The target, a bacterial Type I restriction enzyme R protein N-terminal domain-containing protein: MFSDFKTKTDLERLGYKIKERDLSLPEENCMNDETYDNIQLFVKLFYSNEEAVKALILTPIFVYIIKLLEDKYSILYEEYIQADDDLRGRCDIIVSRVEDDDTNDTLGDKPLLVIEAKKKTVEEALSQCSAELIALKKLGKEVQYGIISTGDDWIFIEIFPDKNLVYQHNRKFYLSDLRHLVNIIFGILKNG

The starting design, a 64-residue minibinder: SKFKRAQRVVKDHGKLLLKVYNDEKLEEAADKAVDKIKKAKSNKELNKVLDDNFLESADIIKKR

Folding the sequences together gives this model.
């Protein structure tokens, strides 16, 4: 189960290690005042409720990003995936790019994994996110990035399956810098 | 089509809001938006339905 992955040592059983470095995150200027105001409509309603992070923060951000992309993206909530008996479970959020008429492949070729981490330590969230990325790679997906978010704090990771490595980006991003945050996620989705 | 994907996102968002607020009006608003997406004929119409659903959902939450 993905929820059984809590430490960096749990990933070592899969042959993976987690390290830190500066990532070259793609970033494109896409934010405008209308999009900012629409995302803020829900963000301003947010209470410090961990269950509300998906509904009031993550969903508005990703819905408006996929509107800006003007493309074949969708958002999957609590999507079950299984690569093997150990690598299985429900994923908080997957942002996928799929053919409009392809109902058999909901994930697409390059899914972006997003973990809601309000009640998790950074290590727990990082271990679980890495396990889910490894599972997606085993399922034949071209995964590159994962995102860990408490709503307020955002951590980006990159997987290198050929090296059995996951890199955590050396710095966090914050909801208070919404325009910058949106531009980074847009760049990841557009270039992914 | 992208309209089918938008329907799923709106429906799932309404379920998330229902879980958070325990207010059936939020899921009902999402279901109405899904029906409007089924009738949309352009990206402009789709985007308007999405924006209107966000506004309606936020208004329901504010009135609690």
């Amino acid at each position: 189960m993905f929820s059984d992955f809590k430490t960096k040592t749990d990933l070592e059983r899969l042959g993976y290690k987690i390290k830190e470095r500066d990532l070259s995150l793609p970033e494109e200027n896409c934010m405008n005042d209308e999009t900012y105001d629409n995302i803020q409509l829900f963000v301003k309603l947010f209470y410090s409720n961990e269950e509300a992070v998906k509904a009031l923060i993550l969903t508005p951000i990703f819905v408006y990003i996929i509107k800006l992309l003007e493309d074949k993206y969708s958002i999957l909530y609590e999507e079950y995936i299984q690569a093997d008996d150990d690598l299985r479970g429900r994923c908080d959020i997957i942002v996928s790019r799929v053919e409009d008429d392809d109902t058999n492949d909901t994930l697409g070729d390059k899914p972006l994994l997003v973990i809601e981490a309000k009640k998790k330590t950074v290590e727990e969230a990082l271990s679980q996110c890495s396990a889910e990325l490894i599972a997606l790679k085993k399922l034949g997906k071209e995964v590159q990035y994962g995102i860990i978010s408490t709503g307020d704090d955002w951590i980006f990771i990159e997987i290198f399956p050929d090296k059995n490595l996951v890199y955590q980006h050396n710095r966090k991003f914050y909801l208070s810098d919404l325009r910058h945050l949106v531009n980074i996620i847009f760049g990841i989705l557009k270039n992914g | 089509s992208k309209f089918k994907r938008a329907q799923r996102v709106v429906k799932d968002h309404g379920k998330l809001l229902l879980k958070v607020y325990n207010d059936e009006k939020l899921e009902e608003a999402a279901d109405k938006a899904v029906d409007k997406i089924k009738k949309a004929k352009s990206n402009k119409e789709l985007n308007k339905v999405l924006d209107d659903n966000f506004l309606e959902s936020a208004d329901i939450i504010k009135k609690r």

The site is a largely hydrophobic, helical surface of the target, bordered by a strand and charged loops. Binder helix 1 lays H13, L16 and L17 around target A55 and reaches target I75 and Y77 on the strand. Binder helix 3 covers target L41, F42, L45 and V63, and forms a salt bridge with target K67.

All structures and binding outcomes here are predictions from a modeled interface, not measurements. Each trial modifies the reference, the best design so far, and is compared with it.

Trial 1 combines H13->V, V20->I and D51->F, and ranks worse than the starting design. Binder V13 keeps target A55 but loses histidine's hydrogen bond to that residue's backbone and its packing against target F42 and T59. Binder F51 trades a salt bridge with target K67 for packing, and position 20 moves from target A52 to L45 and N49. The binder also docks differently, and no single substitution can be blamed.

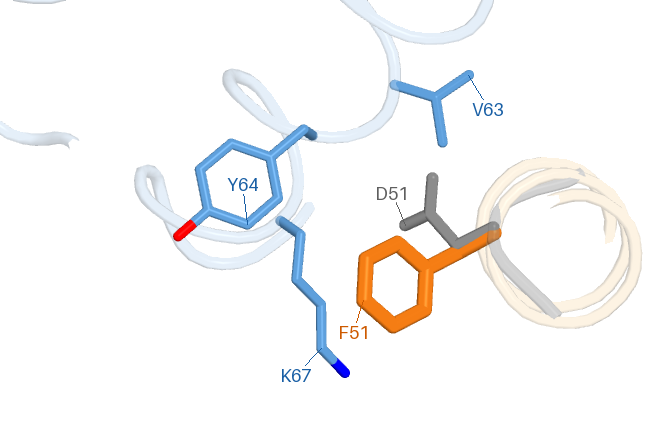
D51->F near target V63, Y64 and K67, with the old binder laid onto the new pose, the old side chain gray, the new one orange and target residues blue. These views use one predicted model apiece and draw its polar contacts as dashes; only those that persist from model to model count as bonds in the text.

Trial 2 makes S1->L, R8->G and L16->V, and scores far below the reference. Binder S1 and R8 only graze the target, and their replacements find no lasting contact. Binder L16 rests against target A55 and Y77, whereas the shorter valine meets target N49 and L56 in a different pose.

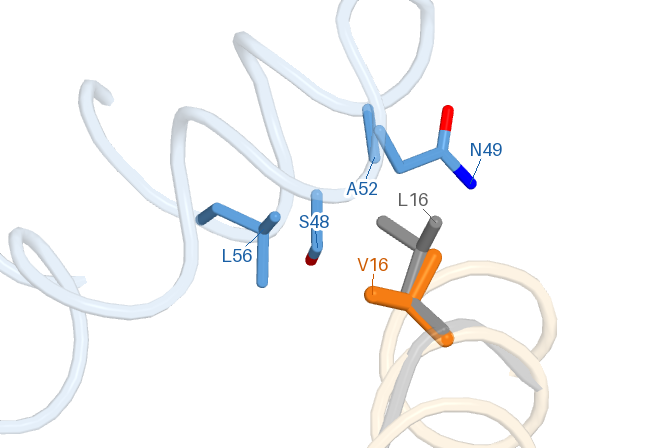
L16->V with target S48, N49, A52 and L56, the old binder overlaid on the new pose.

In trial 3, D51->E, predicted affinity falls sharply. Binder E51 retains the salt bridge to target K67 and is no longer close to the like charge of target E34, but the hydrogen bond to target Y64 disappears and the pose shifts. Glutamate is only a methylene longer than aspartate, so geometry appears to matter here as well as charge.

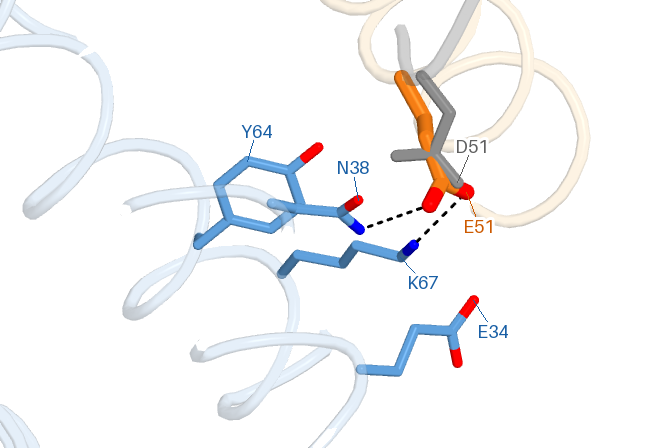
D51->E among target E34, N38, Y64 and K67.

Trial 4, H13->F, is computed to be unfavorable. The new ring lies against target F42, A55 and T59, as histidine does, but cannot hydrogen-bond to the backbone of target A55. With the packing partners preserved, that missing bond is the likely cost.

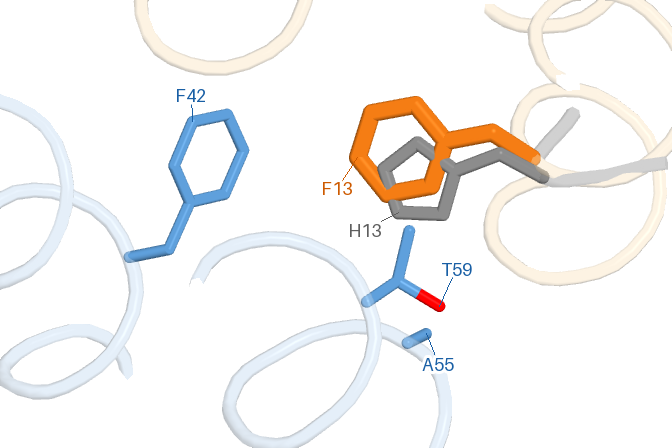
H13->F beside target F42, A55 and T59.

With L17->I, trial 5 is less likely to bind, by the model. Binder L17 sits against target A55, which isoleucine hardly reaches. The two side chains are isomers, so the difference probably comes from shape: isoleucine branches closer to the backbone.

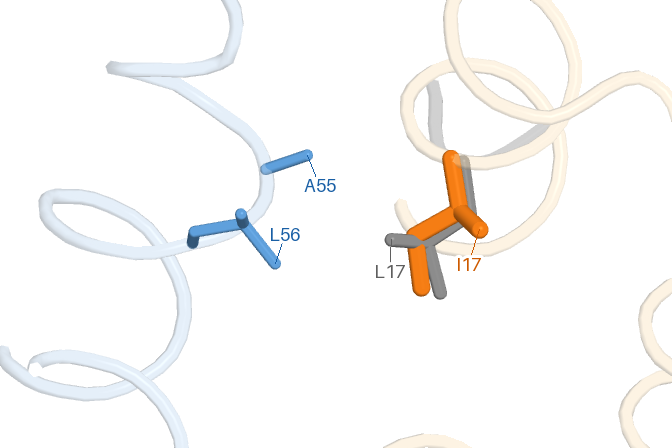
L17->I next to target A55 and L56.

Trial 6 introduces L16->Y and ranks far worse. Tyrosine keeps target A55 and Y77, adds packing against target K54 and E78, and hydrogen-bonds to that lysine. However, the pose shifts and binder H13 loses target F42. The larger ring may displace helix 1, so that added contacts come at the expense of overall fit.

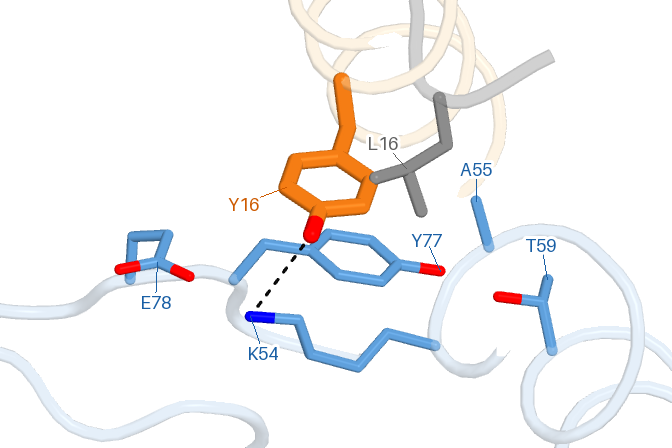
L16->Y with target K54, A55, T59, Y77 and E78.

Trial 7 brings together V9->A, H13->N and A58->Q, and predicted affinity falls steeply. In the reference, binder V9 touches target I75, binder H13 bonds to target A55, and binder A58 meets target L41. The variant cannot be placed on the target reliably, so its contacts offer no explanation.

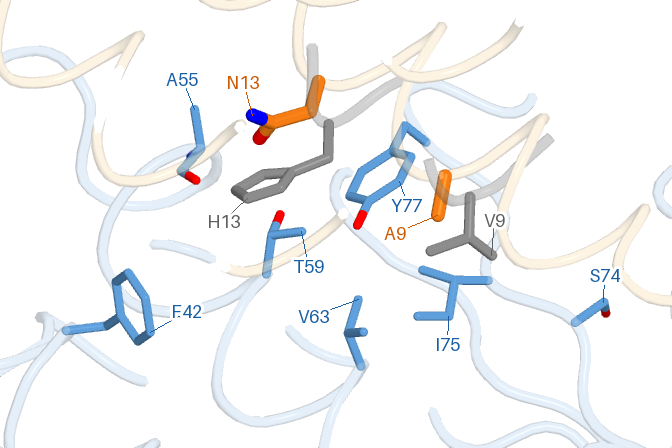
H13->N and V9->A with target F42, A55, T59, V63, S74, I75 and Y77.

Trial 8, L16->T, scores far below the reference. The pose changes, and binder position 16 leaves target A55 and Y77 for L56, much as it does with valine. This time the substitution is isolated, suggesting that a short, beta-branched side chain cannot fill the space leucine occupies.

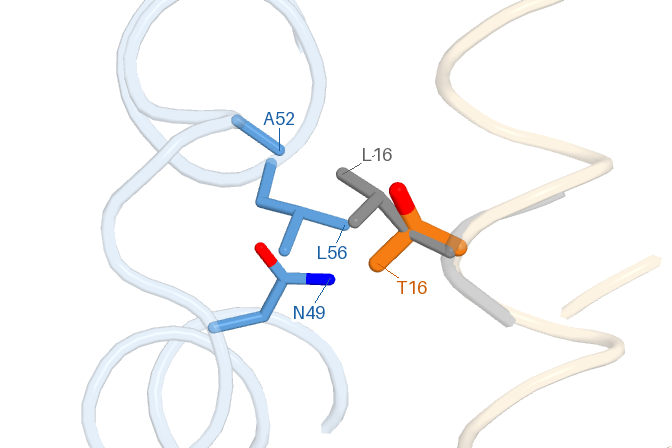
L16->T near target N49, A52 and L56, with the old binder superimposed on the new pose.

Trial 9, S57->F, scores above the reference. Both side chains contact target F42, but phenylalanine offers that aromatic ring a much broader nonpolar surface, which plausibly explains the gain. Neighboring binder A58 also reaches target F42. S57->F is carried forward in the new reference.

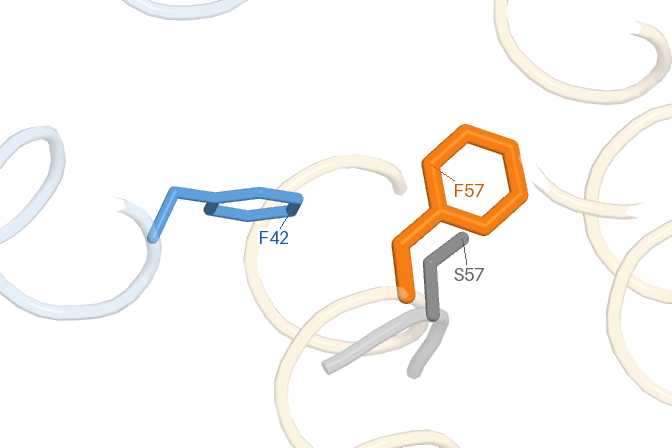
S57->F beside target F42.

In trial 10, L55->R, predicted affinity rises. Binder L55 only brushes target L41 in the current reference, while arginine forms a salt bridge with target E34 and a hydrogen bond with target N38. A long, positive side chain seems to suit this polar rim. Elsewhere, binder S1 and R5 gain hydrogen bonds to the target backbone, and binder V9 loses target I75. The reference now carries S57->F and L55->R.

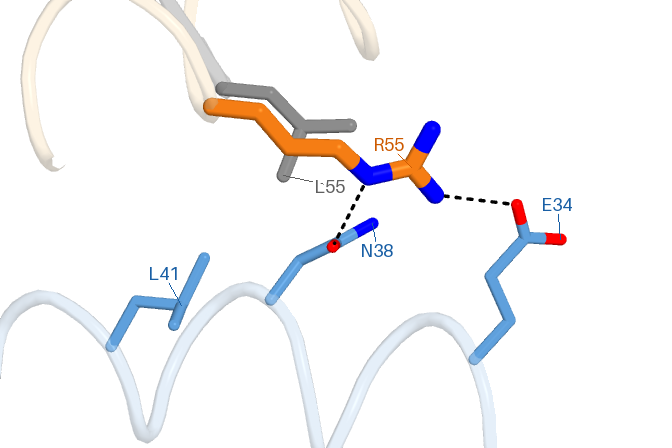
L55->R with target E34, N38 and L41.

Trial 11 makes S1->N, D12->S and N47->D, and ranks about level with the reference, which is retained. The backbone hydrogen bond from binder position 1 moves from target D100 to D102, and binder S12 still touches target Y77. Binder D47 gains a salt bridge to target K67 but approaches the negative target D71, so attraction and repulsion may cancel.

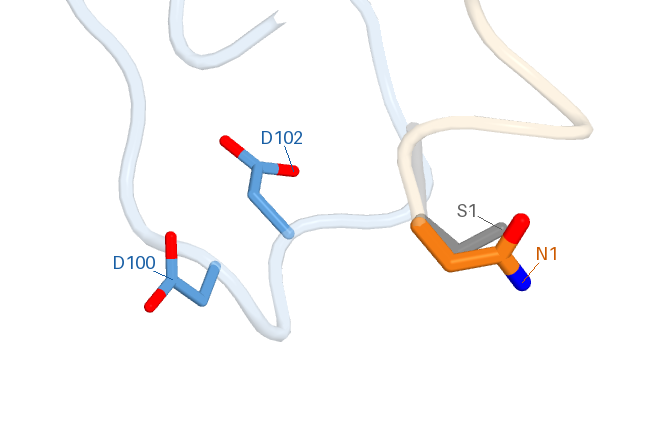
S1->N near target D100 and D102.

Trial 12, with L16->D, N47->V and F57->H, is computed to be strongly unfavorable. In a different pose, binder D16 has no stable partner, binder V47 skims target V63 and K67, and binder H57 meets target L45 and Y47 instead of F42. A charge in place of binder L16 is a plausible cause, given that position's sensitivity, but its effect is not isolated.

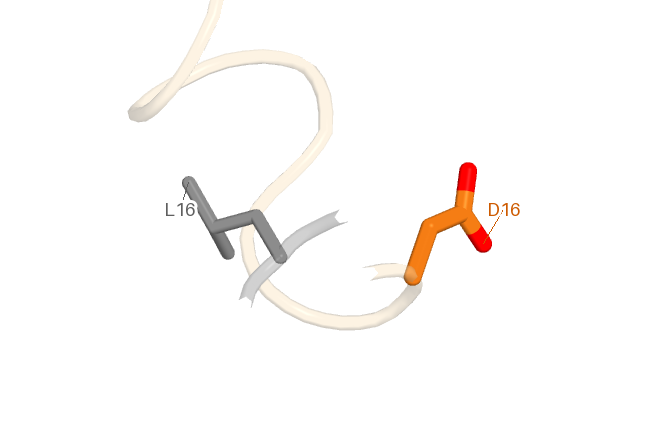
L16->D with the old binder laid onto the new pose and no target residue near enough to draw.

Trial 13 combines D12->E, N43->D and R55->A, and predicted affinity is essentially unchanged, so the reference stays. Binder E12 keeps target Y77, and position 43 makes no persistent contact before or after. Binder A55 loses the polar links to target E34 and N38, while binder V9 regains target I75. Either the arginine's contacts are dispensable or other changes compensate.

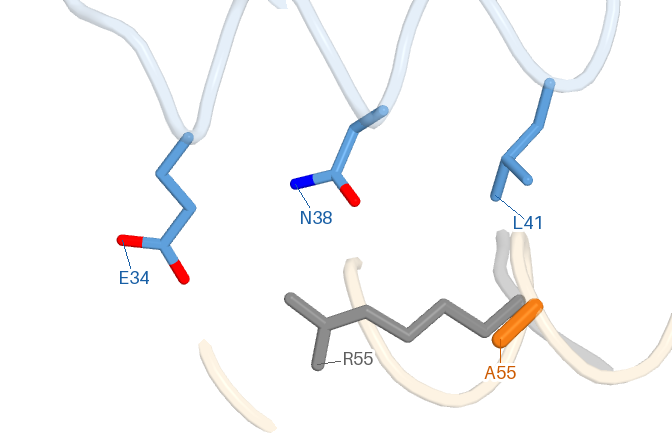
R55->A with target E34, N38 and L41.

Trial 14, S1->A, ranks worse. Binder position 1 loses its backbone hydrogen bond to target D100. Binder F3 and K4 engage target D101, but binder R5 comes away from target S74 and V98. Alanine could make the same backbone bond, so the effect is probably indirect, through the conformation of the chain end.

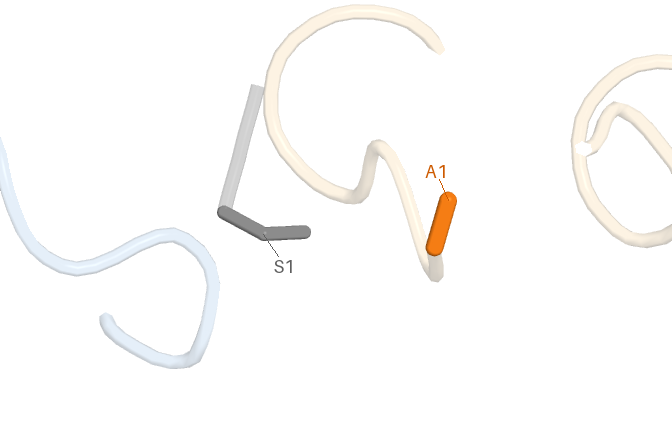
S1->A with the old binder overlaid on the new pose and no target residue within drawing range.

In trial 15, R5->G makes the design less likely to bind, by the model. Binder R5 hydrogen-bonds to the backbone of target D71 and E99 and lies against target S74 and V98, whereas glycine only grazes target Y73. The links from binder S1 to target D100 and from binder R55 to target E34 also vanish. In this setting, new packing by binder V9 and V20 apparently does not offset the losses.

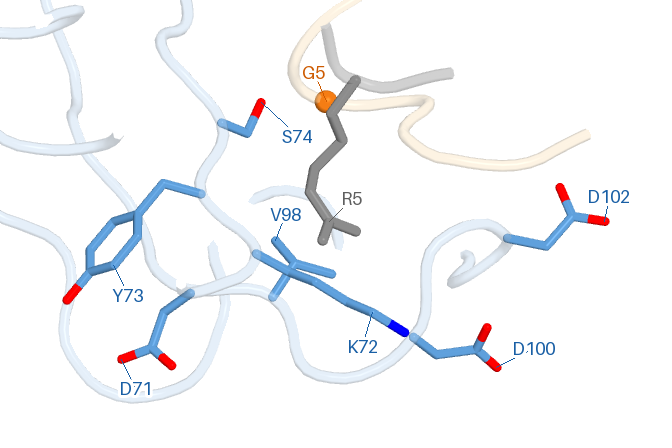
R5->G with target D71, K72, Y73, S74, V98, D100 and D102.

Trial 16 joins R5->G with D12->Q and F54->Q, and scores above the reference, replacing it. Here binder G5 makes backbone hydrogen bonds to target D71 and N104, binder K4 engages target D71 and D101, and binder A6 meets target I66. Binder Q12 keeps target Y77, while binder Q54 keeps target F42 and V63 but gives up P60 and Y64. Since glycine alone ranks worse, one or both glutamines presumably let the start of helix 1 settle against the target's loops, though the contacts do not show how.

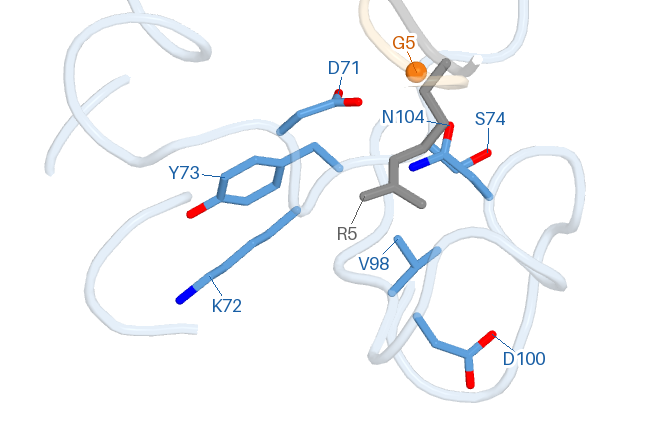
R5->G with target D71, K72, Y73, S74, V98, D100 and N104.

Trial 17, A58->M, scores about the same as the reference and is not kept. Methionine extends alanine's contact with target L41 to F42 and L45. Meanwhile, binder I61 loses target L45, and binder K4 and D51 lose some packing, so the larger side chain may merely redistribute contact.

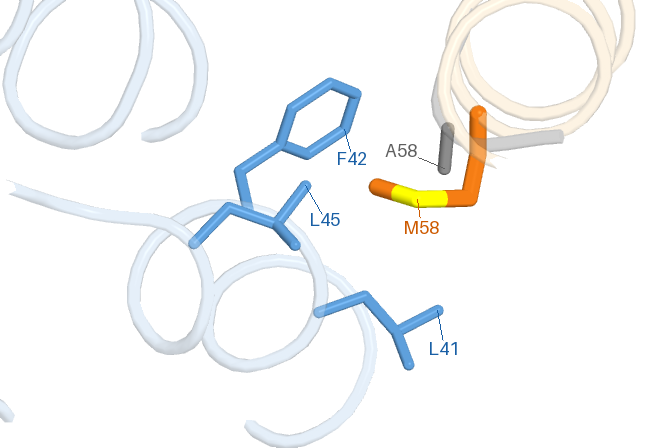
A58->M against target L41, F42 and L45.

The best design overall comes from trial 16 and carries R5->G, D12->Q, F54->Q, L55->R and S57->F. It ranks far better than the start, and its interface is predicted with confidence.

Its sequence: SKFKGAQRVVKQHGKLLLKVYNDEKLEEAADKAVDKIKKAKSNKELNKVLDDNQREFADIIKKR

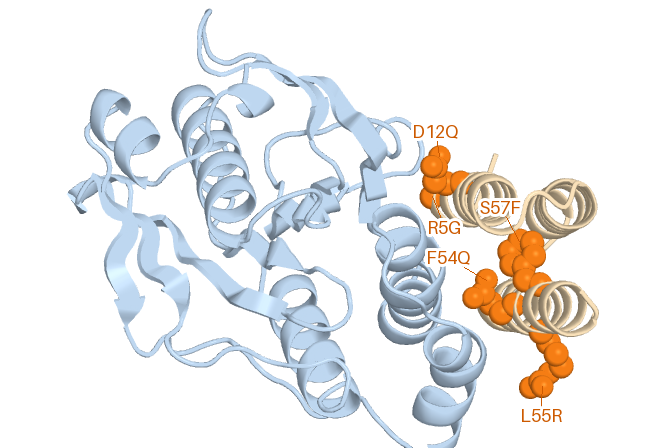
The whole final complex, with the target pale blue, the binder pale orange and side chains that differ from the start as orange spheres.

Against this target, the predictions favor a closely fitted helix 1 around target A55. Binder H13 supplies both ring packing and a hydrogen bond to the target backbone, and leucine is preferred at binder positions 16 and 17. Position 16 looks especially demanding: every design with a shorter, aromatic or charged replacement ranks far worse. Binder position 12, by contrast, accepts several polar side chains against target Y77.

On helix 3, the predictions favor phenylalanine at binder position 57 against target F42, and aspartate at position 51 opposite target K67. Arginine is preferred to leucine at binder position 55, although it is not among the final interface contacts and alanine is tolerated in one combination. Binder L50, A58 and I61 cover target V63, L41 and L45, with no computed benefit from methionine at position 58.

Near the target's loops, the predictions favor backbone hydrogen bonds from binder positions 3 to 6, with G5 accompanied by Q12 and Q54. They argue against introducing that glycine alone, replacing binder H13 or L16, and assuming that conservative substitutions such as D51->E or L17->I are harmless.